Biochemist: This site sets a mixed problem. It is a helical surface with a greasy patch of valine, leucine and alanine, ringed by acids on some sides and by lysine and arginine on others. A binder has to fill the patch without stranding a charge. The target is a DUF1320 domain-containing protein from Nitrospirota, and the binder is a 65-residue minibinder that docks with two helices.
Target sequence: MYITATDICAVIKEAAVIELTDDENTGSANVDFVNSAITQSDGVIDSYLATRYKLPLSLVPDVIKSVAVTLTVYNLYQRSSLEIDEKIKRAYTDAVSLLKDISKGAASLGLEERTTTSADLAESNKTTTDRVFTLDKLKGW
Starting binder: QPKRMSRKQFFQFLQRASQRARARAEAAGMSPEDITQEALRATFEAMMNYLDQLADDDDDDDDDQ

Predicted starting complex, target first:
């Protein structure tokens, strides 16, 4: 986990969190929906970082936490019935592009990278999700 | 301040925003957890301000006469 629900409230204010999660108009933020959005963001970040870095990271850089905030805010808007602000969409796109650059080594976190091919193949194992073949030509066997 | 940052510039922008926010929070004597939250808040705000400026600069349709 890169960030917490408290971090989200610190960033976008509780009123915004309430608007994005309070589907039943209780007057309070739904922390379960916030935590679900965070979990989605963690999965995306892990999928990109695992191709190059040992997880969990020994130290989570602020840039990764900021990406997690950005993805989580987008996830909260996407689950809501609210229109997504264009700058939130742009922020999401930029965050994903940064993760792609990090996974390719075009941008470096300065942390210990994975050094074993077997671990890379195991981490890229597609048997659980059968996704786009995002790791290079090496098969996940 | 460029209209659009390259991806490398964007990475550095986030790092600088966070580093500046941490320095301010440390000078203010905040706890480590509060420093981290302030860094996240200030970085997100800086990014939103950048994107707002970019949207204003991208409104060229009226200038295209």
């Amino acid at each position: 986990m890169y960030i917490t629900a408290t971090d989200i409230c610190a960033v976008i204010k509780e009123a915004a969190v309430i608007e994005l999660t309070d589907d039943e108009n209780t007057g309070s933020a739904n922390v379960d929906f916030v935590n679900s959005a965070i979990t989605q963001s963690d999965g995306v970040i892990d999928s990109y970082l695992a191709t190059r870095y040992k997880l969990p990271l020994s130290l989570v850089p602020d840039v990764i936490k900021s990406v997690a905030v950005t993805l989580t805010v987008y996830n909260l808007y996407q689950r809501s019935s609210l229109e997504i602000d264009e700058k939130i969409k742009r922020a999401y796109t930029d965050a994903v592009s940064l993760l792609k650059d990090i996974s390719k080594g075009a941008a470096s976190l300065g942390l210990e990278e994975r050094t074993t091919t077997s671990a890379d193949l195991a981490e890229s194992n597609k048997t659980t999700t059968d996704r786009v073949f995002t790791l290079d030509k090496l098969k996940g066997w | 301040q460029p209209k659009r940052m390259s991806r490398k510039q964007f990475f550095q922008f986030l790092q600088r925003a966070s580093q500046r926010a941490r320095a301010r929070a440390e000078a203010a004597g905040m706890s480590p957890e509060d420093i981290t939250q302030e860094a996240l808040r200030a970085t997100f705000e800086a990014m939103m301000n950048y994107l707002d400026q970019l949207a204003d600069d991208d409104d060229d349709d009226d200038d295209d006469q």

Structural biologist: Both the structures and the outcomes we discuss are computed: each effect is read from how a structure prediction model scores the interface, and no experiment has confirmed any of them. The starting binder is our first template, and a swap is carried forward only if its trial improves on the template.

Biochemist: Trial 1 makes four swaps. On helix 1, R to K at position 7, F to R at position 11 and S to G at position 18; on helix 2, L to E at position 40. R7 has a salt bridge with the target's D101, F11 packs against its V63 and L98, S18 hydrogen-bonds to its D62, and L40 lies on its D7 and K65. What happens?

Structural biologist: The variant is predicted to bind much more weakly, so the template stays. The model settles on no reliable pose, which leaves no new contacts to read. One likely factor is F11R, which puts a charge where a greasy ring sat, but the four swaps can't be separated.

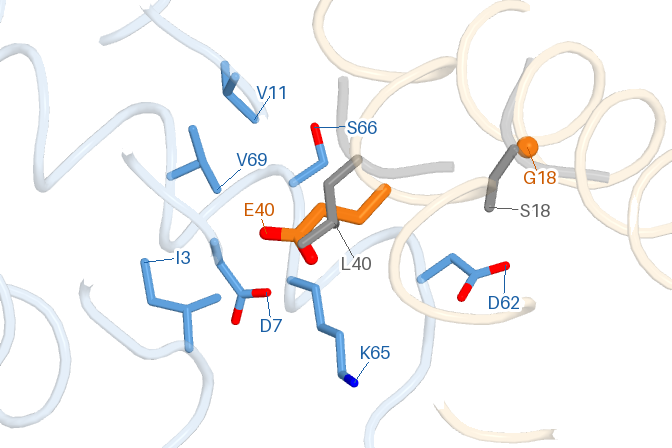
L40E and S18G, with the old side chains in gray, the new ones in orange and target residues, including D7, D62 and K65, in blue. In every panel, a dashed line is a polar contact in that particular model; the description keeps to bonds found in a majority of the models.

Biochemist: Trial 2 has R to T at position 7, plus three on helix 2: Q to L at position 37, R to G at position 41 and L to N at position 51. Q37 hydrogen-bonds to the target's D7, R41 packs on its A10 and V11, and L51 covers its K87, R90 and A91.

Structural biologist: This one is a poorer predicted binder, and the template is kept. T7 hydrogen-bonds to D101 but, being uncharged, can't keep the salt bridge. L37 still touches D7 and A10, G41 has almost nothing left, and N51 gains a hydrogen bond to D94 while losing K87 and A91. The binder's R4 picks up a salt bridge with D94, which evidently doesn't compensate.

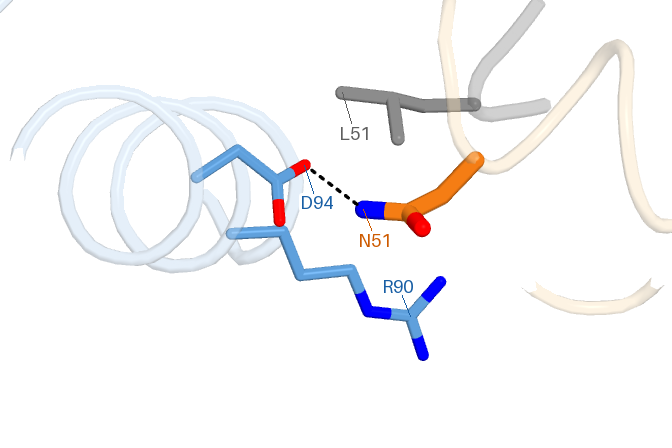
L51N, with the old binder laid onto the new pose, near target residues R90 and D94.

Biochemist: Trial 3: R to Y at position 22, L to Q at position 40, F to Y at position 44 and M to Q at position 48. R22, on helix 1, pairs with the target's D62, though K65 is close by. On helix 2, F44 sits among V11, I12, V69 and V73, and M48 lies on K87.

Structural biologist: It is predicted to diminish binding severely, again without a trustworthy pose, so nothing carries forward. Tyrosine at 22 can't replace the salt bridge with D62, which may contribute. The result says nothing about F44Y by itself.

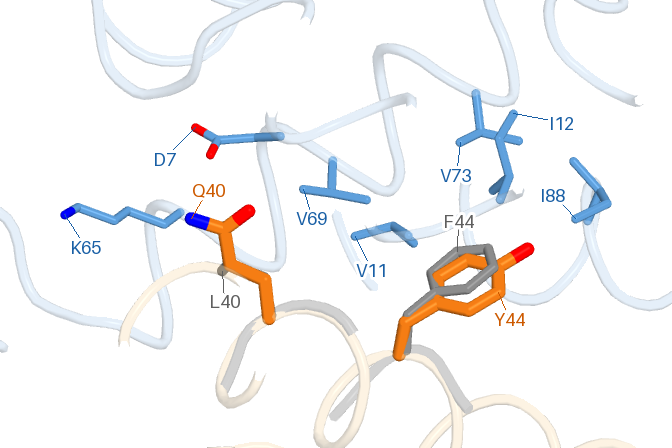
F44Y and L40Q, laid onto the earlier design's pose, near target residues D7, V11, K65 and V69.

Biochemist: Trial 4 combines F to S at position 10, R to N at position 22, L to A at position 40 and M to L at position 48. F10, on helix 1, packs on the target's D94; the other three have the contacts we've described.

Structural biologist: Predicted binding drops sharply and the template holds. The pose is too uncertain to interpret. Serine and alanine are much smaller than the residues they replace, so lost greasy surface is a fair guess.

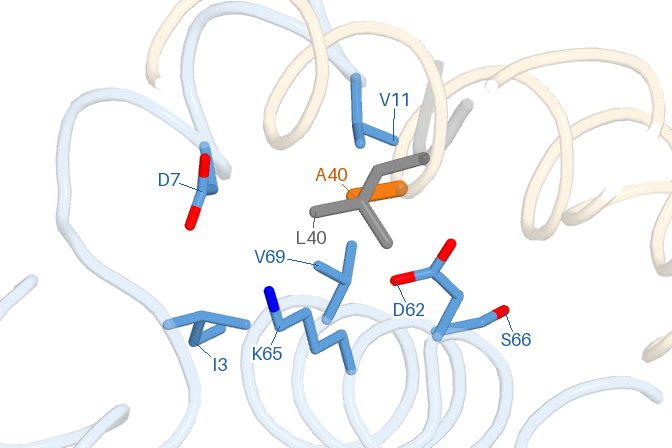
L40A, near target residues D7, V11, K65 and V69.

Biochemist: Trial 5 stays greasy throughout: F to I at position 10, F to L at position 44 and M to F at position 48. The old side chains meet D94, the V11 and V69 pocket, and K87 on the target.

Structural biologist: Even so, the variant is predicted to bind far more weakly, with no dependable pose, and the template is unchanged. Greasiness alone evidently isn't enough. Leucine at 44 gives up an aromatic ring, which may matter, though three swaps moved together.

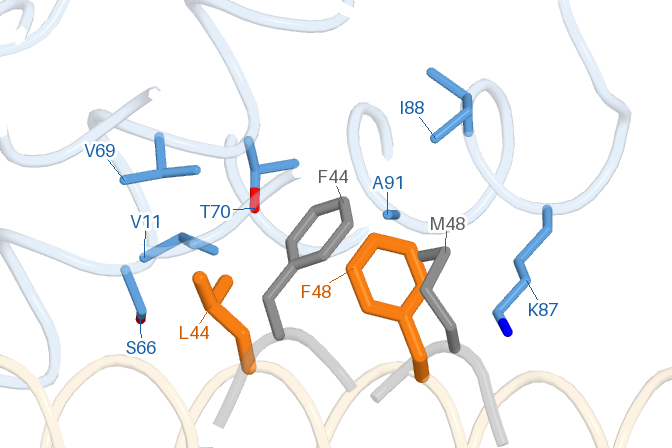
F44L and M48F, near target residues V11, V69, K87 and A91.

Biochemist: Trial 6: F to L at positions 10 and 11, and L to N at position 40. That trims two neighboring rings on helix 1 and puts a polar side chain over the target's D7 and K65.

Structural biologist: It is a much poorer predicted binder, so we keep the template. Here the contacts can be read. L10 finds no steady partner, L11 keeps V63 and L98 but loses A107 and S108, and N40 keeps only K65. Shorter side chains reaching less of the target would fit that, without singling out a culprit.

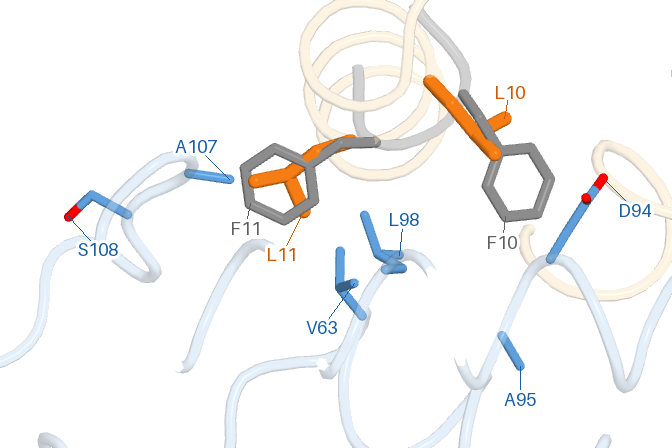
F11L and F10L, near target residues V63, D94, L98 and S108.

Biochemist: Trial 7: P to K at position 2, A to V at position 39, M to L at position 47 and L to Y at position 51. P2, in a loop, has no steady contact, A39 only grazes the target's D62, M47 packs on T70 and A91, and L51 on K87, R90 and A91.

Structural biologist: Predicted binding is essentially unchanged, so the template stays. Y51 keeps all three old contacts and adds a hydrogen bond to D94, and V39 now packs on D62. Against that, L47 loosens its hold, and S18 and Q37 lose their hydrogen bonds to D62 and D7. Gains and losses may simply offset.

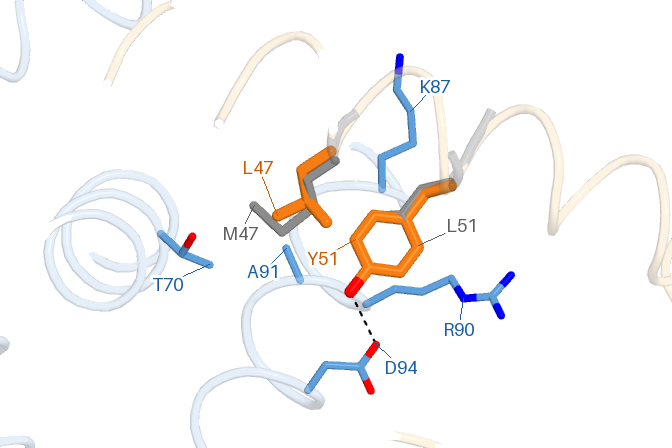
L51Y and M47L, near target residues T70, K87, R90 and D94.

Biochemist: Trial 8, all on helix 2: L to Y at position 40, R to V at position 41 and L to I at position 51. The old residues cover the target's D7 and K65, its A10 and V11, and its K87, R90 and A91.

Structural biologist: The trio is predicted to weaken binding greatly, and none of it is kept. Y40 keeps D7 and K65, adds V69 and hydrogen-bonds to D7, while I51 keeps every contact. However, V41 loses V11, and F44 loses I12 and V73. That lost greasy contact could be part of the cost, but the contacts don't fully explain so large a drop.

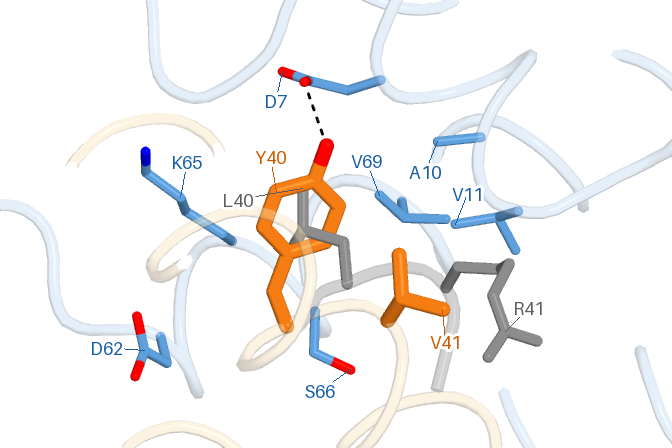
L40Y and R41V, near target residues D7, A10, V11, K65 and V69.

Biochemist: Trial 9: F to I at position 11, L to A at position 14, F to L at position 44 and L to A at position 54. L14, on helix 1, packs on the target's V63, and L54, on helix 2, just grazes R90.

Structural biologist: Binding is predicted to suffer badly, with no pose worth reading, and the template is retained. All four side chains shrink, so a thinner greasy core is the simplest inference.

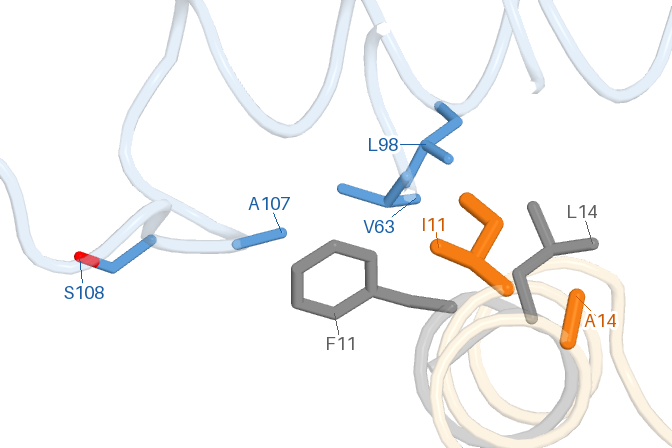
F11I and L14A, laid onto the earlier design's pose, near target residues V63, L98 and S108.

Biochemist: Trial 10: R to K at position 7, F to L at position 11, S to Q at position 18 and L to A at position 40. Those residues serve D101, the V63 and L98 patch, D62, and D7 with K65 on the target.

Structural biologist: The combination is a far poorer predicted binder, and the template stands. The pose is again unreliable. K7 keeps its positive charge, so charge alone doesn't account for the drop; alanine's small size at 40 may contribute.

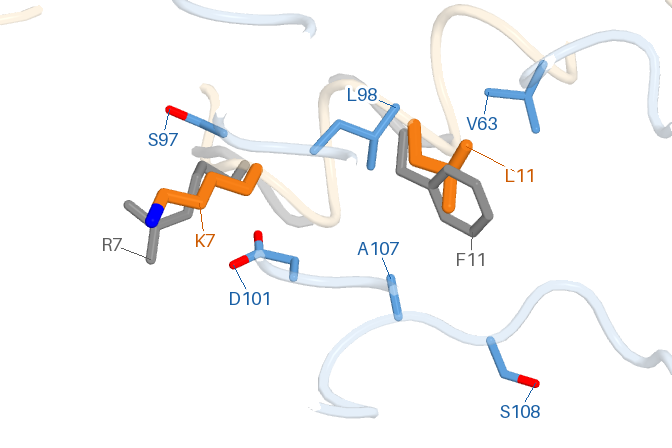
F11L and R7K, laid onto the earlier design's pose, near target residues V63, L98 and D101.

Biochemist: Trial 11: R to K at position 7, A to D at position 27, Q to A at position 37 and L to D at position 54. A27, on helix 1, touches nothing steadily. Could an acid at 54 pay off beside the target's R90?

Structural biologist: D54 does form a salt bridge with R90, yet the variant is predicted to bind more weakly overall, so the template remains. K7 still packs on D101 but loses its salt bridge, and A37, with no polar group in its side chain, can't keep the hydrogen bond to D7. One new ion pair probably doesn't cover both losses.

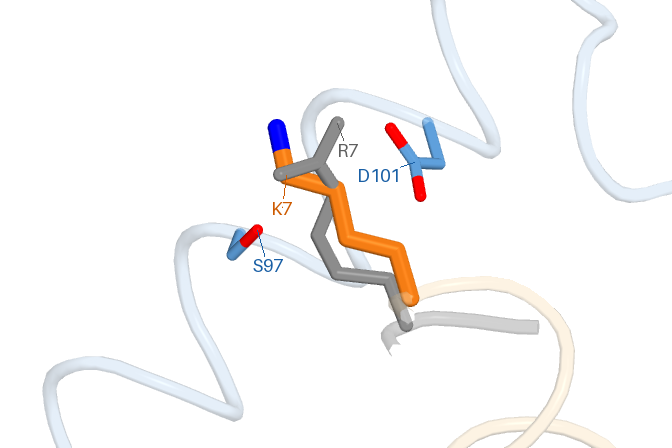
R7K, near target residues S97 and D101.

Biochemist: Trial 12, on helix 2: A to G at position 39, F to Y at position 44 and M to H at position 47. A39 grazes the target's D62, F44 fills the V11 and V69 pocket, and M47 packs on T70 and A91.

Structural biologist: This trio is predicted to boost binding, so all three swaps enter the template. H47 hydrogen-bonds to D94, and R7 now forms a salt bridge with D94 as well as D101. Y44 keeps V11, I12 and V69, and trades V73 for T70. A polar residue facing an acid is a sensible reason for H47 to help, but the trial doesn't isolate it.

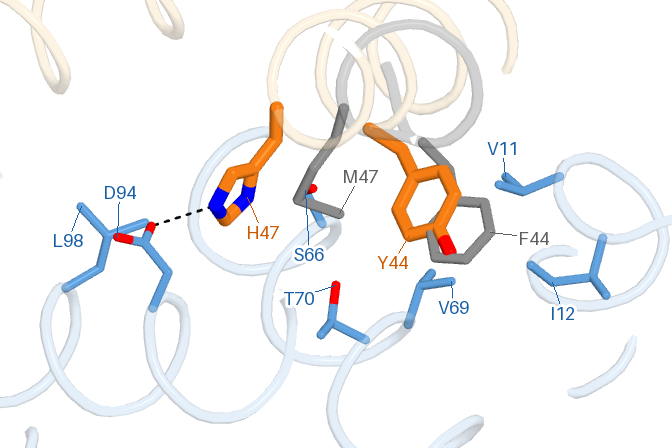
F44Y and M47H, near target residues V11, V69, T70 and D94.

Biochemist: Trial 13, on that new template: F to L at position 10, Q to M at position 15, and in the loop D to A at position 60 and D to N at position 64. F10 now packs on the target's L98, Q15 on helix 1 grazes V63 and S108, and the two loop acids touch nothing.

Structural biologist: It is predicted to bind more tightly, and all four swaps carry forward. M15 packs properly on V63, as a greasy side chain might, while L10 shifts to D94. The loop positions still make no contact, so their share, if any, is unexplained.

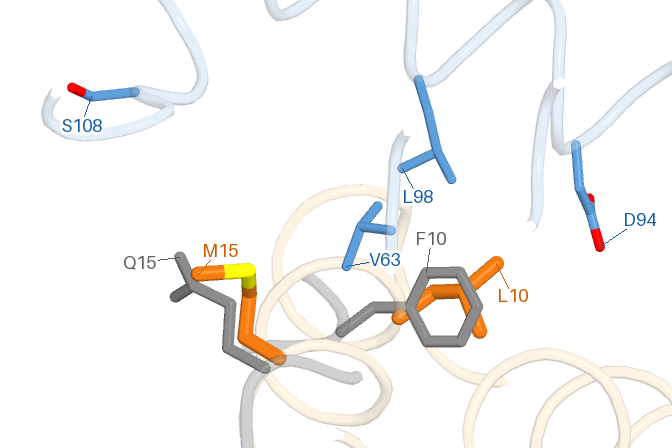
F10L and Q15M, near target residues V63, D94, L98 and S108.

Biochemist: Trial 14: L to Y at position 40, T to I at position 43 and M to E at position 48. L40 now covers the target's D7, V11, K65, S66 and V69, T43 packs on D62, V63 and S66, and M48 on K87.

Structural biologist: The variant is a poorer predicted binder, and the template doesn't change. On paper the swaps look good: Y40 hydrogen-bonds to D7, E48 forms a salt bridge with K87, and I43 keeps its contacts. Y40 does lose V69, and R7 and S18 lose packing on D101 and D62, but the contacts don't clearly explain the result.

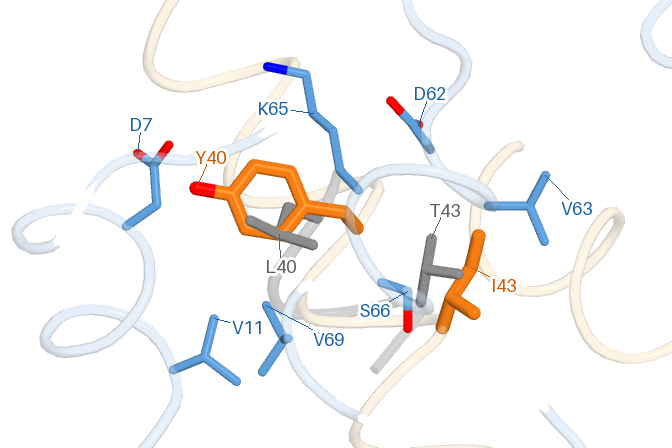
L40Y and T43I, near target residues D7, D62, K65 and V69.

Biochemist: Trial 15 is a single swap: F to L at position 11. In the current template, F11 packs on the target's V63, L98, A107 and L109.

Structural biologist: Alone, it is predicted to improve binding, and L11 joins the template. It keeps V63 and L109 and picks up I102, while R7 regains a hydrogen bond to S97. The smaller side chain may simply fit this version of the interface better. Here the credit is clear, because nothing else changed.

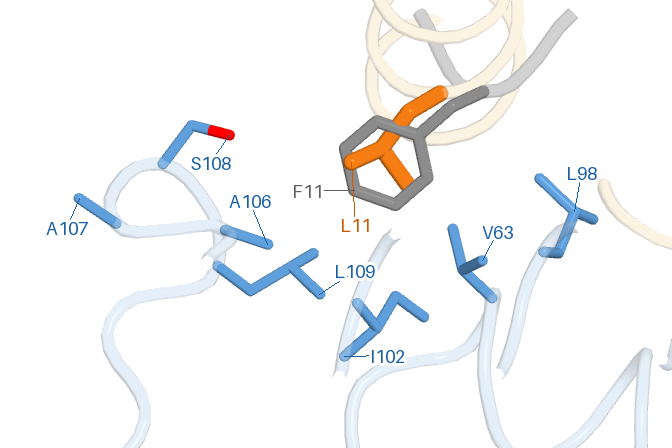
F11L, near target residues V63, L98, I102 and L109.

Biochemist: Trial 16 is also single: M to Q at position 15, which restores the starting residue. M15 now packs on the target's S108 and L109.

Structural biologist: Predicted binding is about the same, so M15 stays. Q15 keeps L109, and its side chain hydrogen-bonds to the backbone of S108. A polar contact seems to stand in for a greasy one.

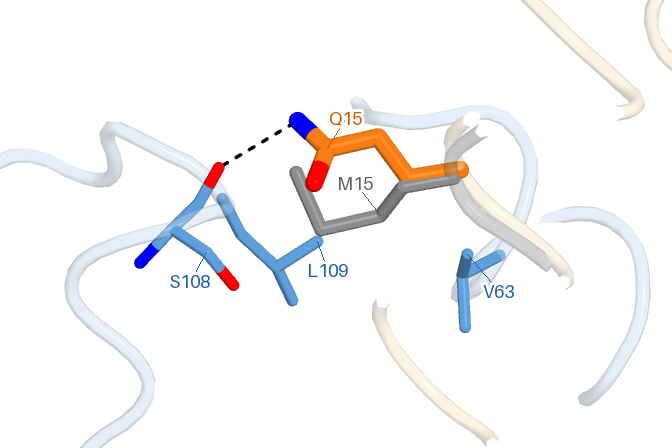
M15Q, near target residues V63, S108 and L109.

Biochemist: So which design comes out best overall?

Structural biologist: The template after trial 15, predicted to bind far better than the starting binder. It carries F10L, F11L, Q15M, A39G, F44Y, M47H, D60A and D64N.
Final binder: QPKRMSRKQLLQFLMRASQRARARAEAAGMSPEDITQEGLRATYEAHMNYLDQLADDDDADDDNQ

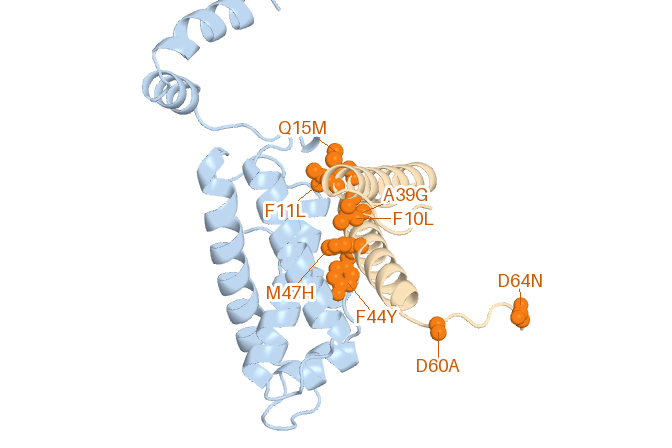
The whole final complex, with the target in pale blue, the binder in pale orange and the side chains that differ from the start as orange spheres.

Biochemist: What does this target want from a binder, then?

Structural biologist: The predictions favor a greasy core with charges matched around it. On helix 1, leucines at 11 and 14 cover V63, and L11 also reaches I102 and L109. Leucine at 11 is the one gain tied to a single swap, and it came only after the template had changed; the same swap sat in two losing combinations earlier. On helix 2, L40 looks valuable: E, Q, A, N and Y there all fell in losing trials, though always in company. Position 44 favors an aromatic ring, since Y44 is in the final design and both trials with leucine lost.

Biochemist: And the charged rim?

Structural biologist: Arginine at 7 serves D94 and D101, and every trial replacing it with K or T lost, again alongside other swaps. R22 and S18 answer D62, H47 meets D94, and D52 pairs with K87 and R90. Position 15 accepts M or Q, and 51 seems to tolerate tyrosine. What the predictions advise against is a charge in place of the greasy residue at 11, trimming several core side chains at once, or trusting one new salt bridge or hydrogen bond to rescue a design that loses contacts elsewhere.